# Minibinder mutations against a DUF7079 protein

The target is a DUF7079 domain-containing protein from Bacteroidota.

Target sequence: MIDHQDIEIRTPVWIALSEFYLDTELTNEDFDRIAAIFQNSGLTLKELKEIDLFEVFTFLQPNLLSIAGAWSGFEEEWLLAHCEKRYRRRKNILHRLNCKFWNIFFYWMRRNCWEQIEKRMSII

Starting binder: SEAERARKLRYLNRFFDRYEDELERGEGRLARKIEGFLNRDPELREYFEEIYRAWREYRRTGGSPESAERLLDAVDAWDERMNEKMRRMLQ

The predicted pose of the binder on its target:
Amino acid sequence: MIDHQDIEIRTPVWIALSEFYLDTELTNEDFDRIAAIFQNSGLTLKELKEIDLFEVFTFLQPNLLSIAGAWSGFEEEWLLAHCEKRYRRRKNILHRLNCKFWNIFFYWMRRNCWEQIEKRMSII
Amino acid sequence: SEAERARKLRYLNRFFDRYEDELERGEGRLARKIEGFLNRDPELREYFEEIYRAWREYRRTGGSPESAERLLDAVDAWDERMNEKMRRMLQ
Repeated sequence: MIDHQDIEIRTPVWIALSEFYLDTELTNEDFDRIAAIFQNSGLTLKELKEIDLFEVFTFLQPNLLSIAGAWSGFEEEWLLAHCEKRYRRRKNILHRLNCKFWNIFFYWMRRNCWEQIEKRMSII
Repeated sequence: SEAERARKLRYLNRFFDRYEDELERGEGRLARKIEGFLNRDPELREYFEEIYRAWREYRRTGGSPESAERLLDAVDAWDERMNEKMRRMLQ
């Protein structure tokens, strides 16, 4: 499939983005590590936010809606399979509208994560 | 199952221990999560207050079976209220 390179580049990005959807408090060291992963991907901040919104957000946001969500991480094989499924739908108009709609209501839950990343990536 | 209930109760204790710490310090991800929900949806306030009351009773009784059941029922009510959003989001 012509998408093998896209998925290879996205794989570490998907795993890093998933940490925004855990109940665990991310430290400055965590944000430094995640920012390095994003920088090494070669993707722009805009592209990373689109991957988050259209490939990760609707699948993992339910963890944050629970009272006591996952603390230590998502099972990797399960995570990557679901992110890839959404990657294949990333350009579908109905999927995109659904993601944007729910993001209006729930972006506040990961806004701080993006602010921390933006600080670290704006230096470049 | 009994093992799953025991794990859920341990998770809830860890959650509320951390949550109370964060409230006292005035900062933290769990405190921001709960405050954010309660400020945006007043209906959720009653659900959360019931969960918190049930957890304090569970703690006070040393984990009595009746208090454990009330706590788990209160958490299930919150999850059920959120479940419709979760299903629509996953479509």

All structures and changes in binding described here are computed predictions, not measurements.

## Tyr11→Leu and Arg29→Tyr

The starting binder is the first template. Its Tyr11, in helix 1, has no stable target contact, while Arg29, in helix 2, hydrogen-bonds to the backbone of target Phe20 and Leu22 and lies against Asp23 and Glu25. The mutant is predicted to bind more tightly and becomes the template. Leu11 meets target Ala68 and Gly69, Tyr29 covers target Asp23 to Glu25, and binder Arg14 gains hydrogen bonds to that stretch. Better coverage of both loops may explain the gain.

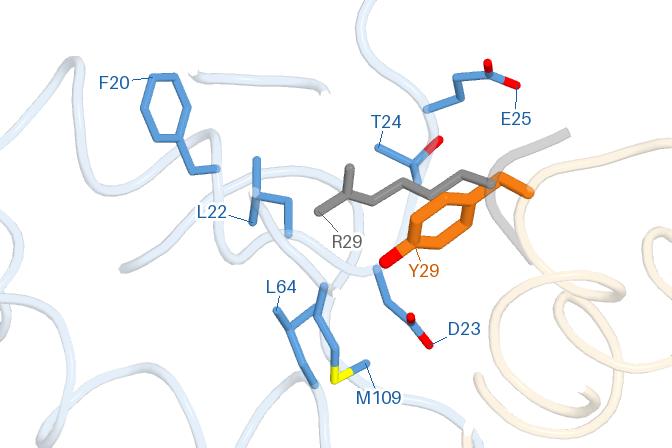
Arg29→Tyr beside target Phe20 and Leu22 to Glu25, with the old side chain gray, the new one orange and target residues blue. Each close-up shows one of several predicted models, with close polar atoms joined by dashes; the text follows the consensus of the predictions, so the two can differ.

## Trp78→Tyr and Met82→Glu

In helix 4, Trp78 hydrogen-bonds to the backbone of target Leu65 and touches Ile67, and Met82 rests on Leu65. Computed binding goes down sharply, with no reliable placement of the binder. A shorter ring may miss the backbone, and glutamate probably suits the nonpolar leucine poorly.

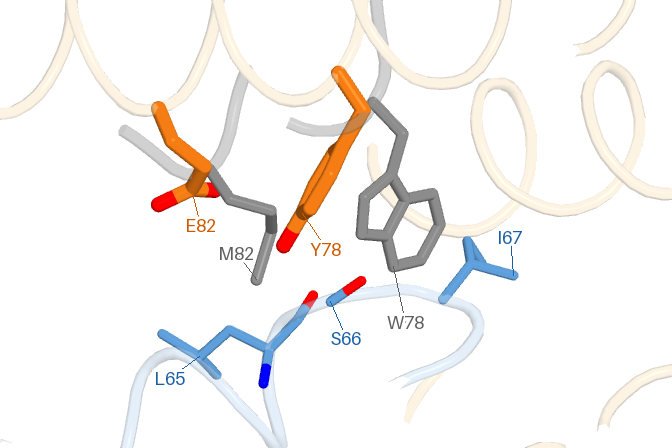
Trp78→Tyr and Met82→Glu, overlaid on the template's pose, near target Leu65, Ser66 and Ile67.

## Tyr29→Gly and Trp78→Phe

Tyr29 covers target Asp23 to Glu25, and Trp78 holds target Leu65 and Ile67. The pair is predicted to be severely damaging, leaving the binding mode uncertain. Glycine has no side chain and can weaken a helix, while phenylalanine lacks tryptophan's hydrogen-bond donor. Either loss could be responsible.

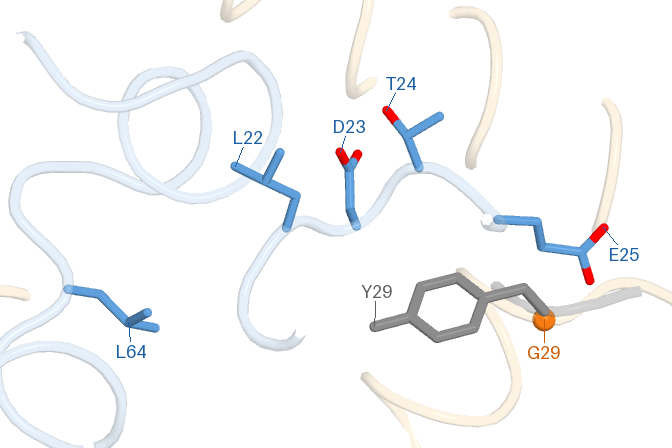
Tyr29→Gly beside target Leu22 to Glu25.

## Lys33→Leu and Arg40→Leu

Lys33, in helix 2, forms a salt bridge with target Asp23, touches Met109 and hydrogen-bonds to the backbone of Leu64, Ser66 and Ile67. Arg40 leans on target Trp108. This mutant ranks far worse and cannot be placed with confidence. Leucine can make none of the lysine's polar bonds, which seems the likelier problem.

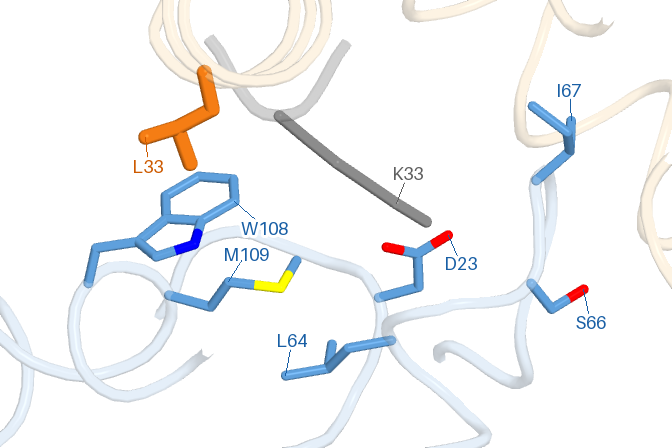
Lys33→Leu, overlaid on the template's pose, near target Asp23, Leu64, Ser66 and Ile67.

## Tyr29→Arg and Leu44→Ser

Tyr29 lies along target Asp23 to Glu25, whereas Leu44, in helix 3, has no lasting target contact. The mutations are expected to reduce affinity greatly. The restored arginine bonds to the backbone of target Phe20 and Thr24, but binder Leu11 and Leu12 lose touch with target Ala68. Ser44 makes no contact, though it may unsettle the binder's fold, so the reversion cannot take sole blame.

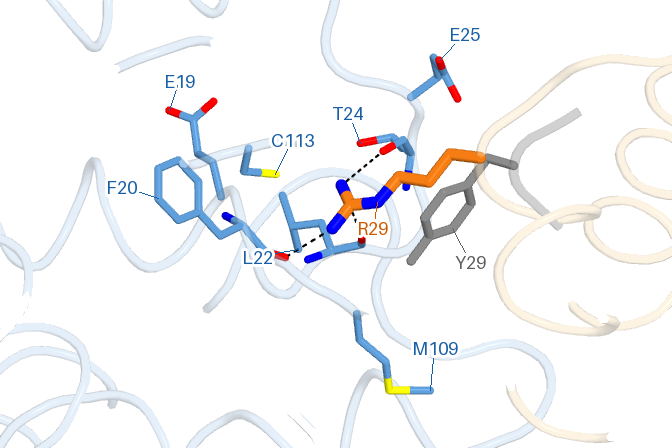
Tyr29→Arg near target Phe20, Thr24 and Glu25.

## Lys33→Asp and Met86→Ile

Lys33 links target Asp23 to the Leu64 to Ile67 backbone, and Met86, in helix 4, touches target Leu65, Trp102 and Phe106. Computed binding falls steeply, and no dependable complex emerges. Asp33 would put negative charge beside an aspartate and backbone carbonyls, a plausible cause, although Ile86 may contribute.

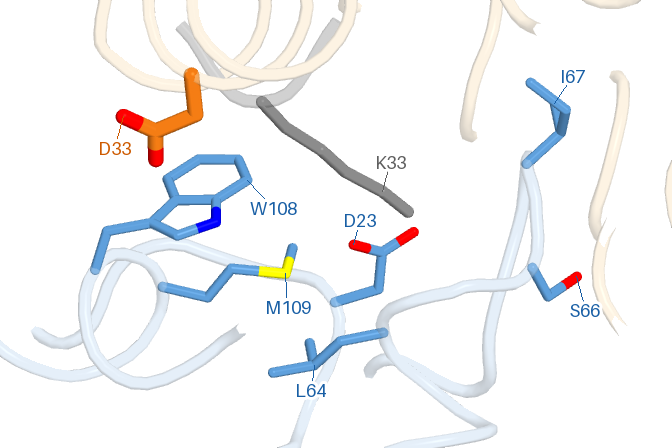
Lys33→Asp, overlaid on the template's pose, near target Asp23, Leu64, Ser66 and Ile67.

## Glu4→Asp and Met86→Arg

Glu4, in helix 1, makes no regular target contact, while Met86 meets target Leu65, Trp102 and Phe106. The combination is expected to enhance affinity and becomes the template. Arg86 lies along target Pro62 and Leu65 and hydrogen-bonds to Ser66, and binder Tyr29 gains a bond to target Asp23. As Asp4 still makes no contact, arginine's nonpolar stem and polar tip offer the likelier explanation.

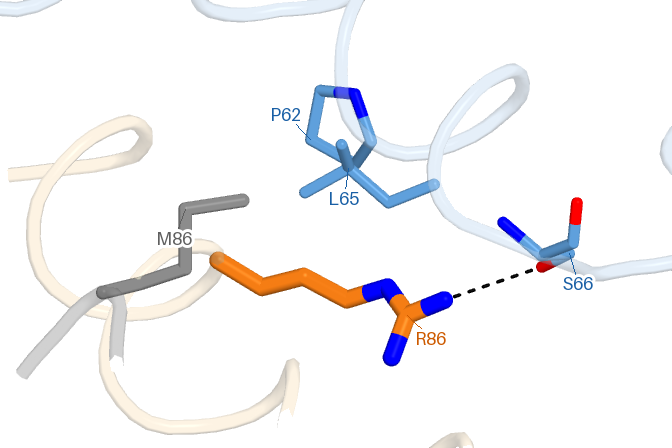
Met86→Arg near target Pro62, Leu65 and Ser66, with the old binder overlaid on the new pose.

## Arg14→Gln and Phe37→Leu

Arg14, in helix 1, hydrogen-bonds to target Thr24 and the Asp23 backbone and rests on Trp71. Phe37, in helix 2, touches target Leu65, Trp108 and Met109. The mutant is predicted to bind more weakly. Gln14 touches and bonds to Trp71 but gives up the other bonds, and Leu37 no longer reaches Leu65. The two shorter side chains may together cost too much contact.

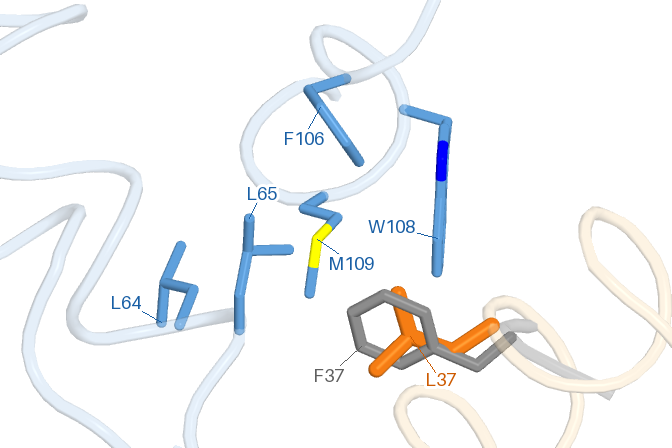
Phe37→Leu near target Leu65, Trp108 and Met109.

## Leu30→Phe and Phe37→Leu

Leu30, in helix 2, only grazes target Asp23, while Phe37 spans target Leu65, Trp108 and Met109. Computed binding is about unchanged, so the template stays. Leu37 again misses Leu65, but Phe30 settles against Asp23. Either the smaller residue at 37 costs little or the new ring offsets it.

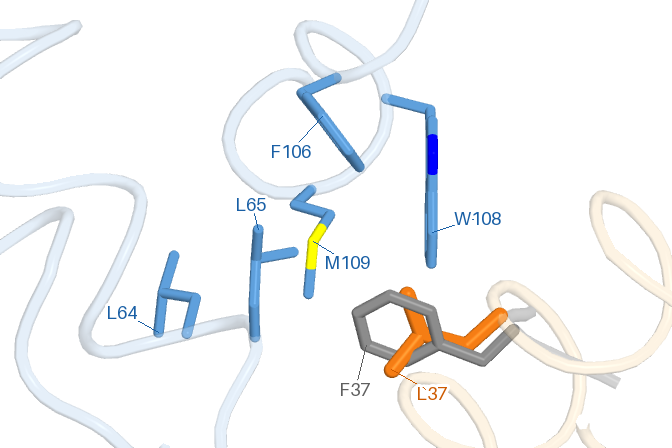
Phe37→Leu among target Leu64, Leu65, Phe106, Trp108 and Met109.

## Arg40→Ile and Ile51→Phe

Arg40 rests on target Trp108, and Ile51, in helix 3, on target Ile67. Both together are predicted to be tolerated, without enough gain to replace the template. Ile40 reaches target Phe105 and Phe106 as well as Trp108, and Phe51 keeps the Ile67 contact. Arginine thus seems dispensable at 40, which strengthens the suspicion that Leu33 caused the earlier loss.

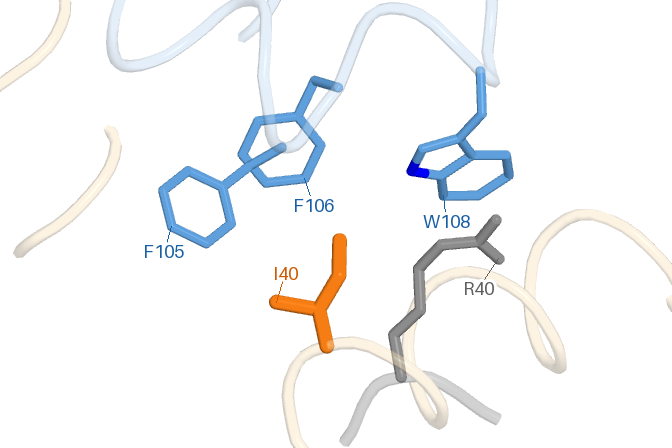
Arg40→Ile beside target Phe105, Phe106 and Trp108.

## Arg14→Lys and Leu90→Tyr

Arg14 engages target Asp23, Thr24 and Trp71, and Leu90, at the end of helix 4, sits against target Phe59 and Pro62. The mutant ranks much worse, and its position on the target is unresolved. Lysine preserves the charge at 14, whereas tyrosine may be too bulky for the leucine's site.

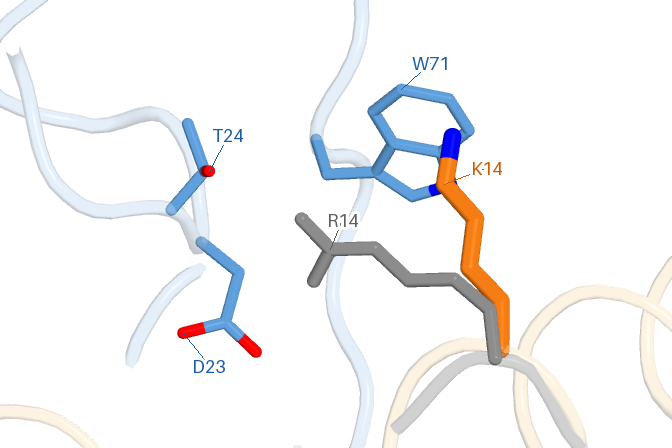
Arg14→Lys, overlaid on the template's pose, near target Asp23, Thr24 and Trp71.

## Arg14→Gln and Phe48→Ala

Arg14 bonds to target Asp23 and Thr24 beside Trp71, and Phe48, in helix 3, touches target Ile67. The mutant ranks about level with the template, which is kept. Gln14 retains only Trp71, and Ala48 loses contact. Binder Arg18 takes over a bond to target Thr24, and binder Phe15 gains target Asp23 and Trp71, so neighbors may compensate.

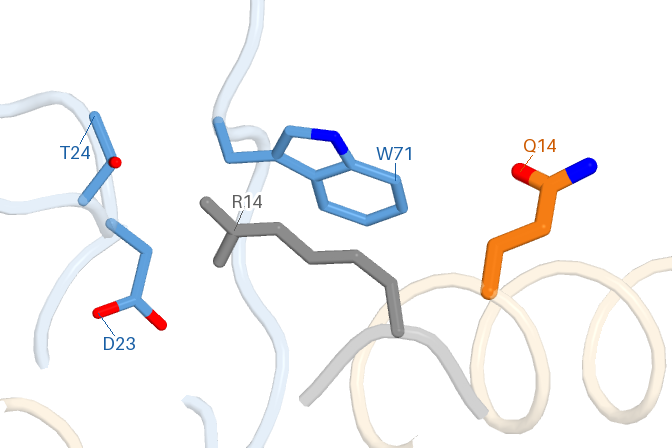
Arg14→Gln near target Asp23, Thr24 and Trp71.

## Arg14→Lys and Phe15→Tyr

Arg14 contacts target Asp23, Thr24 and Trp71, and the adjacent Phe15 lies on target Ile67 and Ala68. Little change in affinity is expected, and the template stands. Lys14 keeps only Trp71, but Tyr15 hydrogen-bonds to the backbone of target Asp23 and Gly69. This points toward Tyr90 as the trouble in the previous Lys14 mutant, unless Tyr15 is masking a cost here.

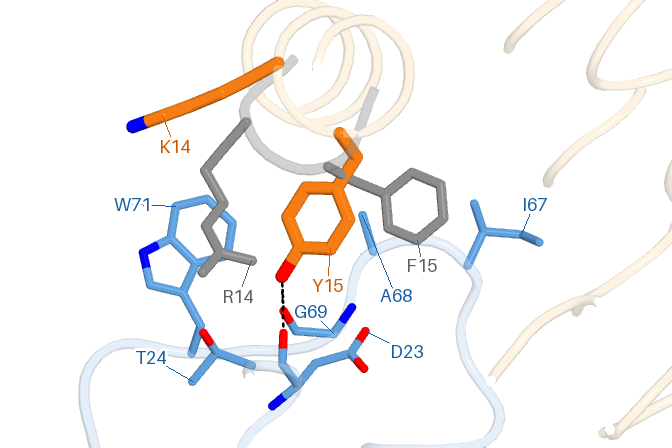
Phe15→Tyr and Arg14→Lys near target Asp23, Ala68, Gly69 and Trp71.

## Met89→Trp and Gln91→Asp

Binder Met89, in helix 4, nestles among target Thr58, Gln61, Pro62, Leu65, Trp102 and Phe106. The terminal Gln91 makes a backbone hydrogen bond to target Arg89. Computed binding goes down. Trp89 lies instead against target Phe101, Trp102 and Phe105, Asp91 loses contact, and binder Arg86 leaves target Pro62 and Leu65. The rigid ring probably cannot fit where flexible methionine does, though Asp91 may share the blame.

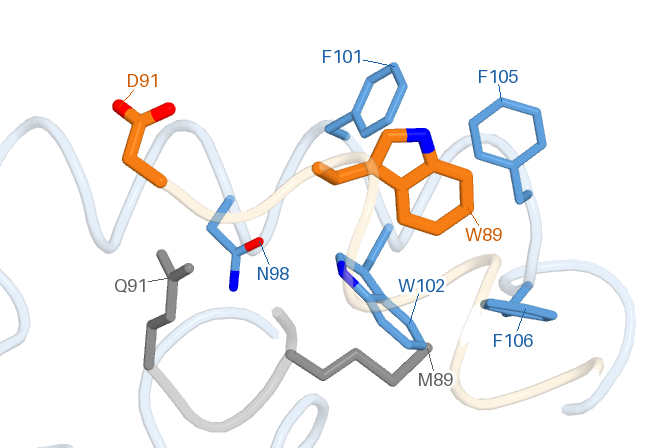
Met89→Trp and Gln91→Asp near target Phe101, Trp102 and Phe105, with the old binder overlaid on the new pose.

## Arg7→Trp and Arg40→Ile

Arg7, in helix 1, brushes target Ala70, and Arg40 leans on target Trp108. Computed binding holds roughly steady, and neither mutation is kept. Trp7 finds no stable partner. Ile40 again reaches target Phe105 and Phe106, but both it and binder Phe37 lose Trp108, so gains and losses may cancel.

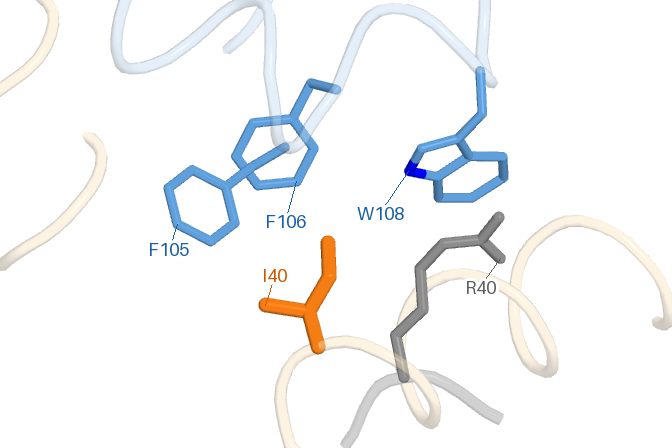
Arg40→Ile near target Phe105, Phe106 and Trp108.

## Leu30→Phe and Phe37→Arg

Leu30 has slight contact with target Asp23, and Phe37 occupies the patch formed by target Leu65, Trp108 and Met109. The mutant is predicted to bind far more weakly, with no trustworthy placement. It differs from the tolerated Phe30 and Leu37 mutant only at 37, which singles out the arginine. This nonpolar patch probably cannot accommodate a charge.

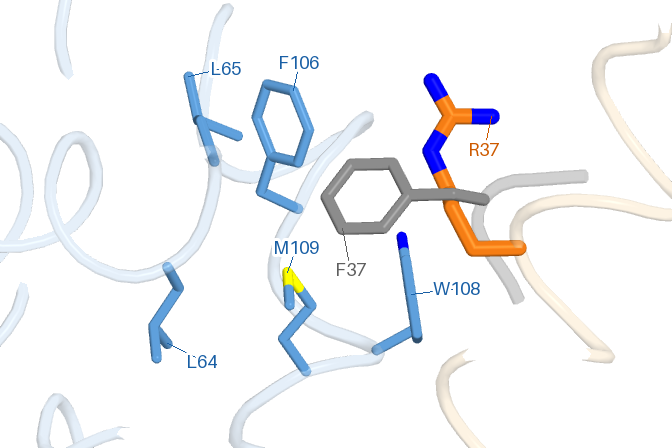
Phe37→Arg, overlaid on the template's pose, near target Leu65, Trp108 and Met109.

## Leu30→His and Arg88→Leu

Leu30 skims target Asp23. Arg88, in helix 4, rests on target Trp102 and bonds through its backbone to Asn98. The pair is predicted to be advantageous and becomes the template. His30 only lightly contacts target Asp23 and Thr24, Leu88 keeps the arginine's partners, and binder Ile34 gains target Ile67. Leucine may suit the tryptophan surface better, but the contacts do not clearly explain the gain.

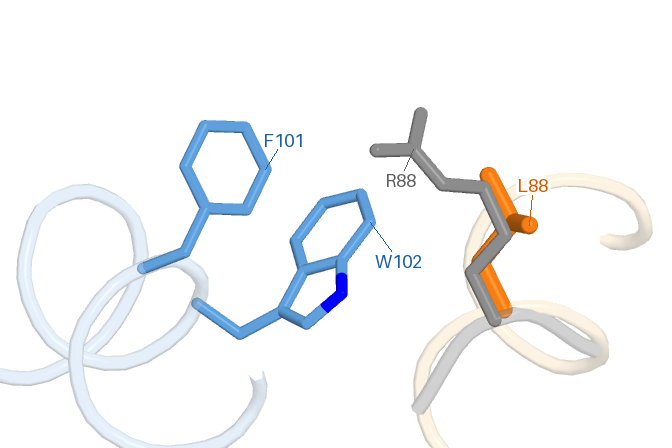
Arg88→Leu beside target Phe101 and Trp102.

## Lys33→Phe and Arg86→Ile

Lys33 ties target Asp23 to the Leu64 to Ile67 backbone, while Arg86 bonds to target Pro62 and Ser66 and touches Leu65. A large drop in affinity is expected. Phe33 contacts only target Trp108 and Met109, and Ile86 only Pro62. Nonpolar contact apparently cannot replace the polar bonds lost at these two positions.

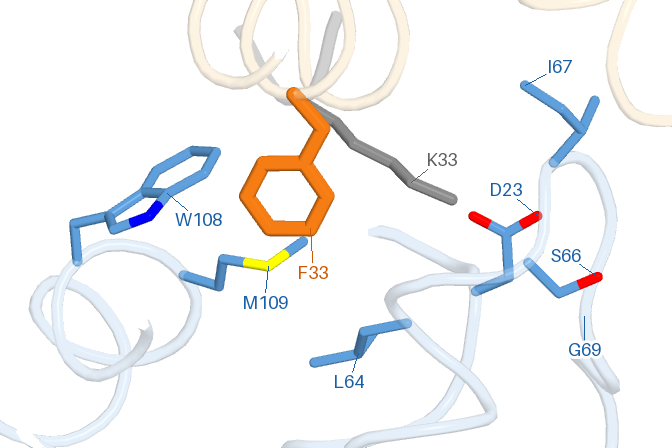
Lys33→Phe near target Asp23, Ser66, Ile67, Trp108 and Met109.

## Arg32→Phe and Ile34→Met

In helix 2, Arg32 has marginal contact with target Glu25 and Trp108, and Ile34 touches target Ile67. The mutant ranks about the same and is not carried forward. Phe32 rests on Trp108 and Met34 keeps Ile67, but binder Phe48 and Val75 lose that isoleucine, suggesting that contact is merely redistributed.

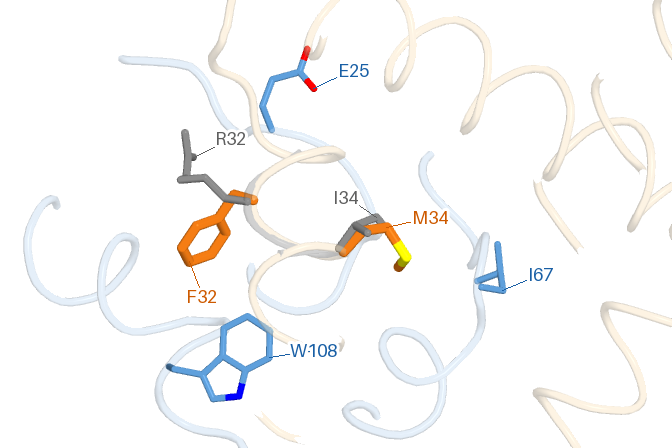
Arg32→Phe and Ile34→Met near target Glu25, Ile67 and Trp108.

## The final design

The best design carries Glu4→Asp, Tyr11→Leu, Arg29→Tyr, Leu30→His, Met86→Arg and Arg88→Leu. It ranks far better than the starting binder, and its interface is predicted with confidence.

Final binder: SEADRARKLRLLNRFFDRYEDELERGEGYHARKIEGFLNRDPELREYFEEIYRAWREYRRTGGSPESAERLLDAVDAWDERMNEKRRLMLQ

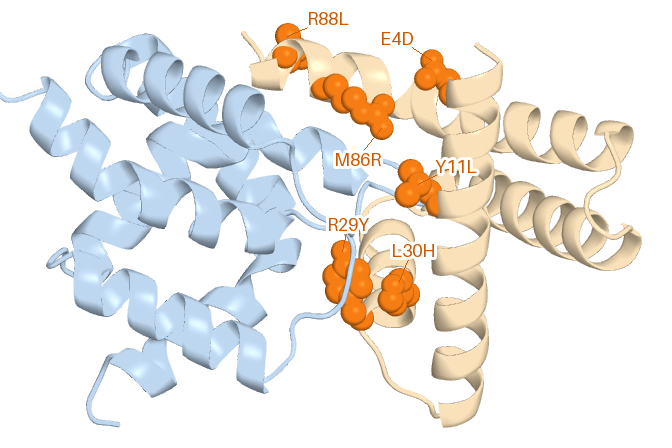
The final complex, with the target pale blue, the binder pale orange and side chains that differ from the start as orange spheres.

## What the predictions favor

The predictions favor a binder that grips the target's Leu64 to Ile67 stretch with both polar bonds and nonpolar contact. Binder Lys33 supplies a positive donor between that backbone and target Asp23, Trp78 bonds to the backbone of target Leu65, and Arg86 reaches target Ser66. Every mutant replacing Lys33 or Trp78 ranks far worse, although each also carries a second mutation.

Around this center, the favored binder has a nonpolar residue at 37, phenylalanine or possibly leucine, facing target Trp108 and Met109. Flexible Met89 and the aliphatic Leu88 and Leu90 cover the target surface around Pro62 and Trp102. Leu11 and Tyr29, gained together, cover the target loops at Ala68 and Asp23. Binder positions 14, 32, 34, 40, 48 and 51 accept substitutions in at least some pairings, without a clear predicted gain.

The clearest thing to avoid is arginine at binder position 37. The paired mutants also argue against losing the lysine at 33, shrinking the ring at 78, placing an acid at 82, and putting bulky aromatics at 89 or 90.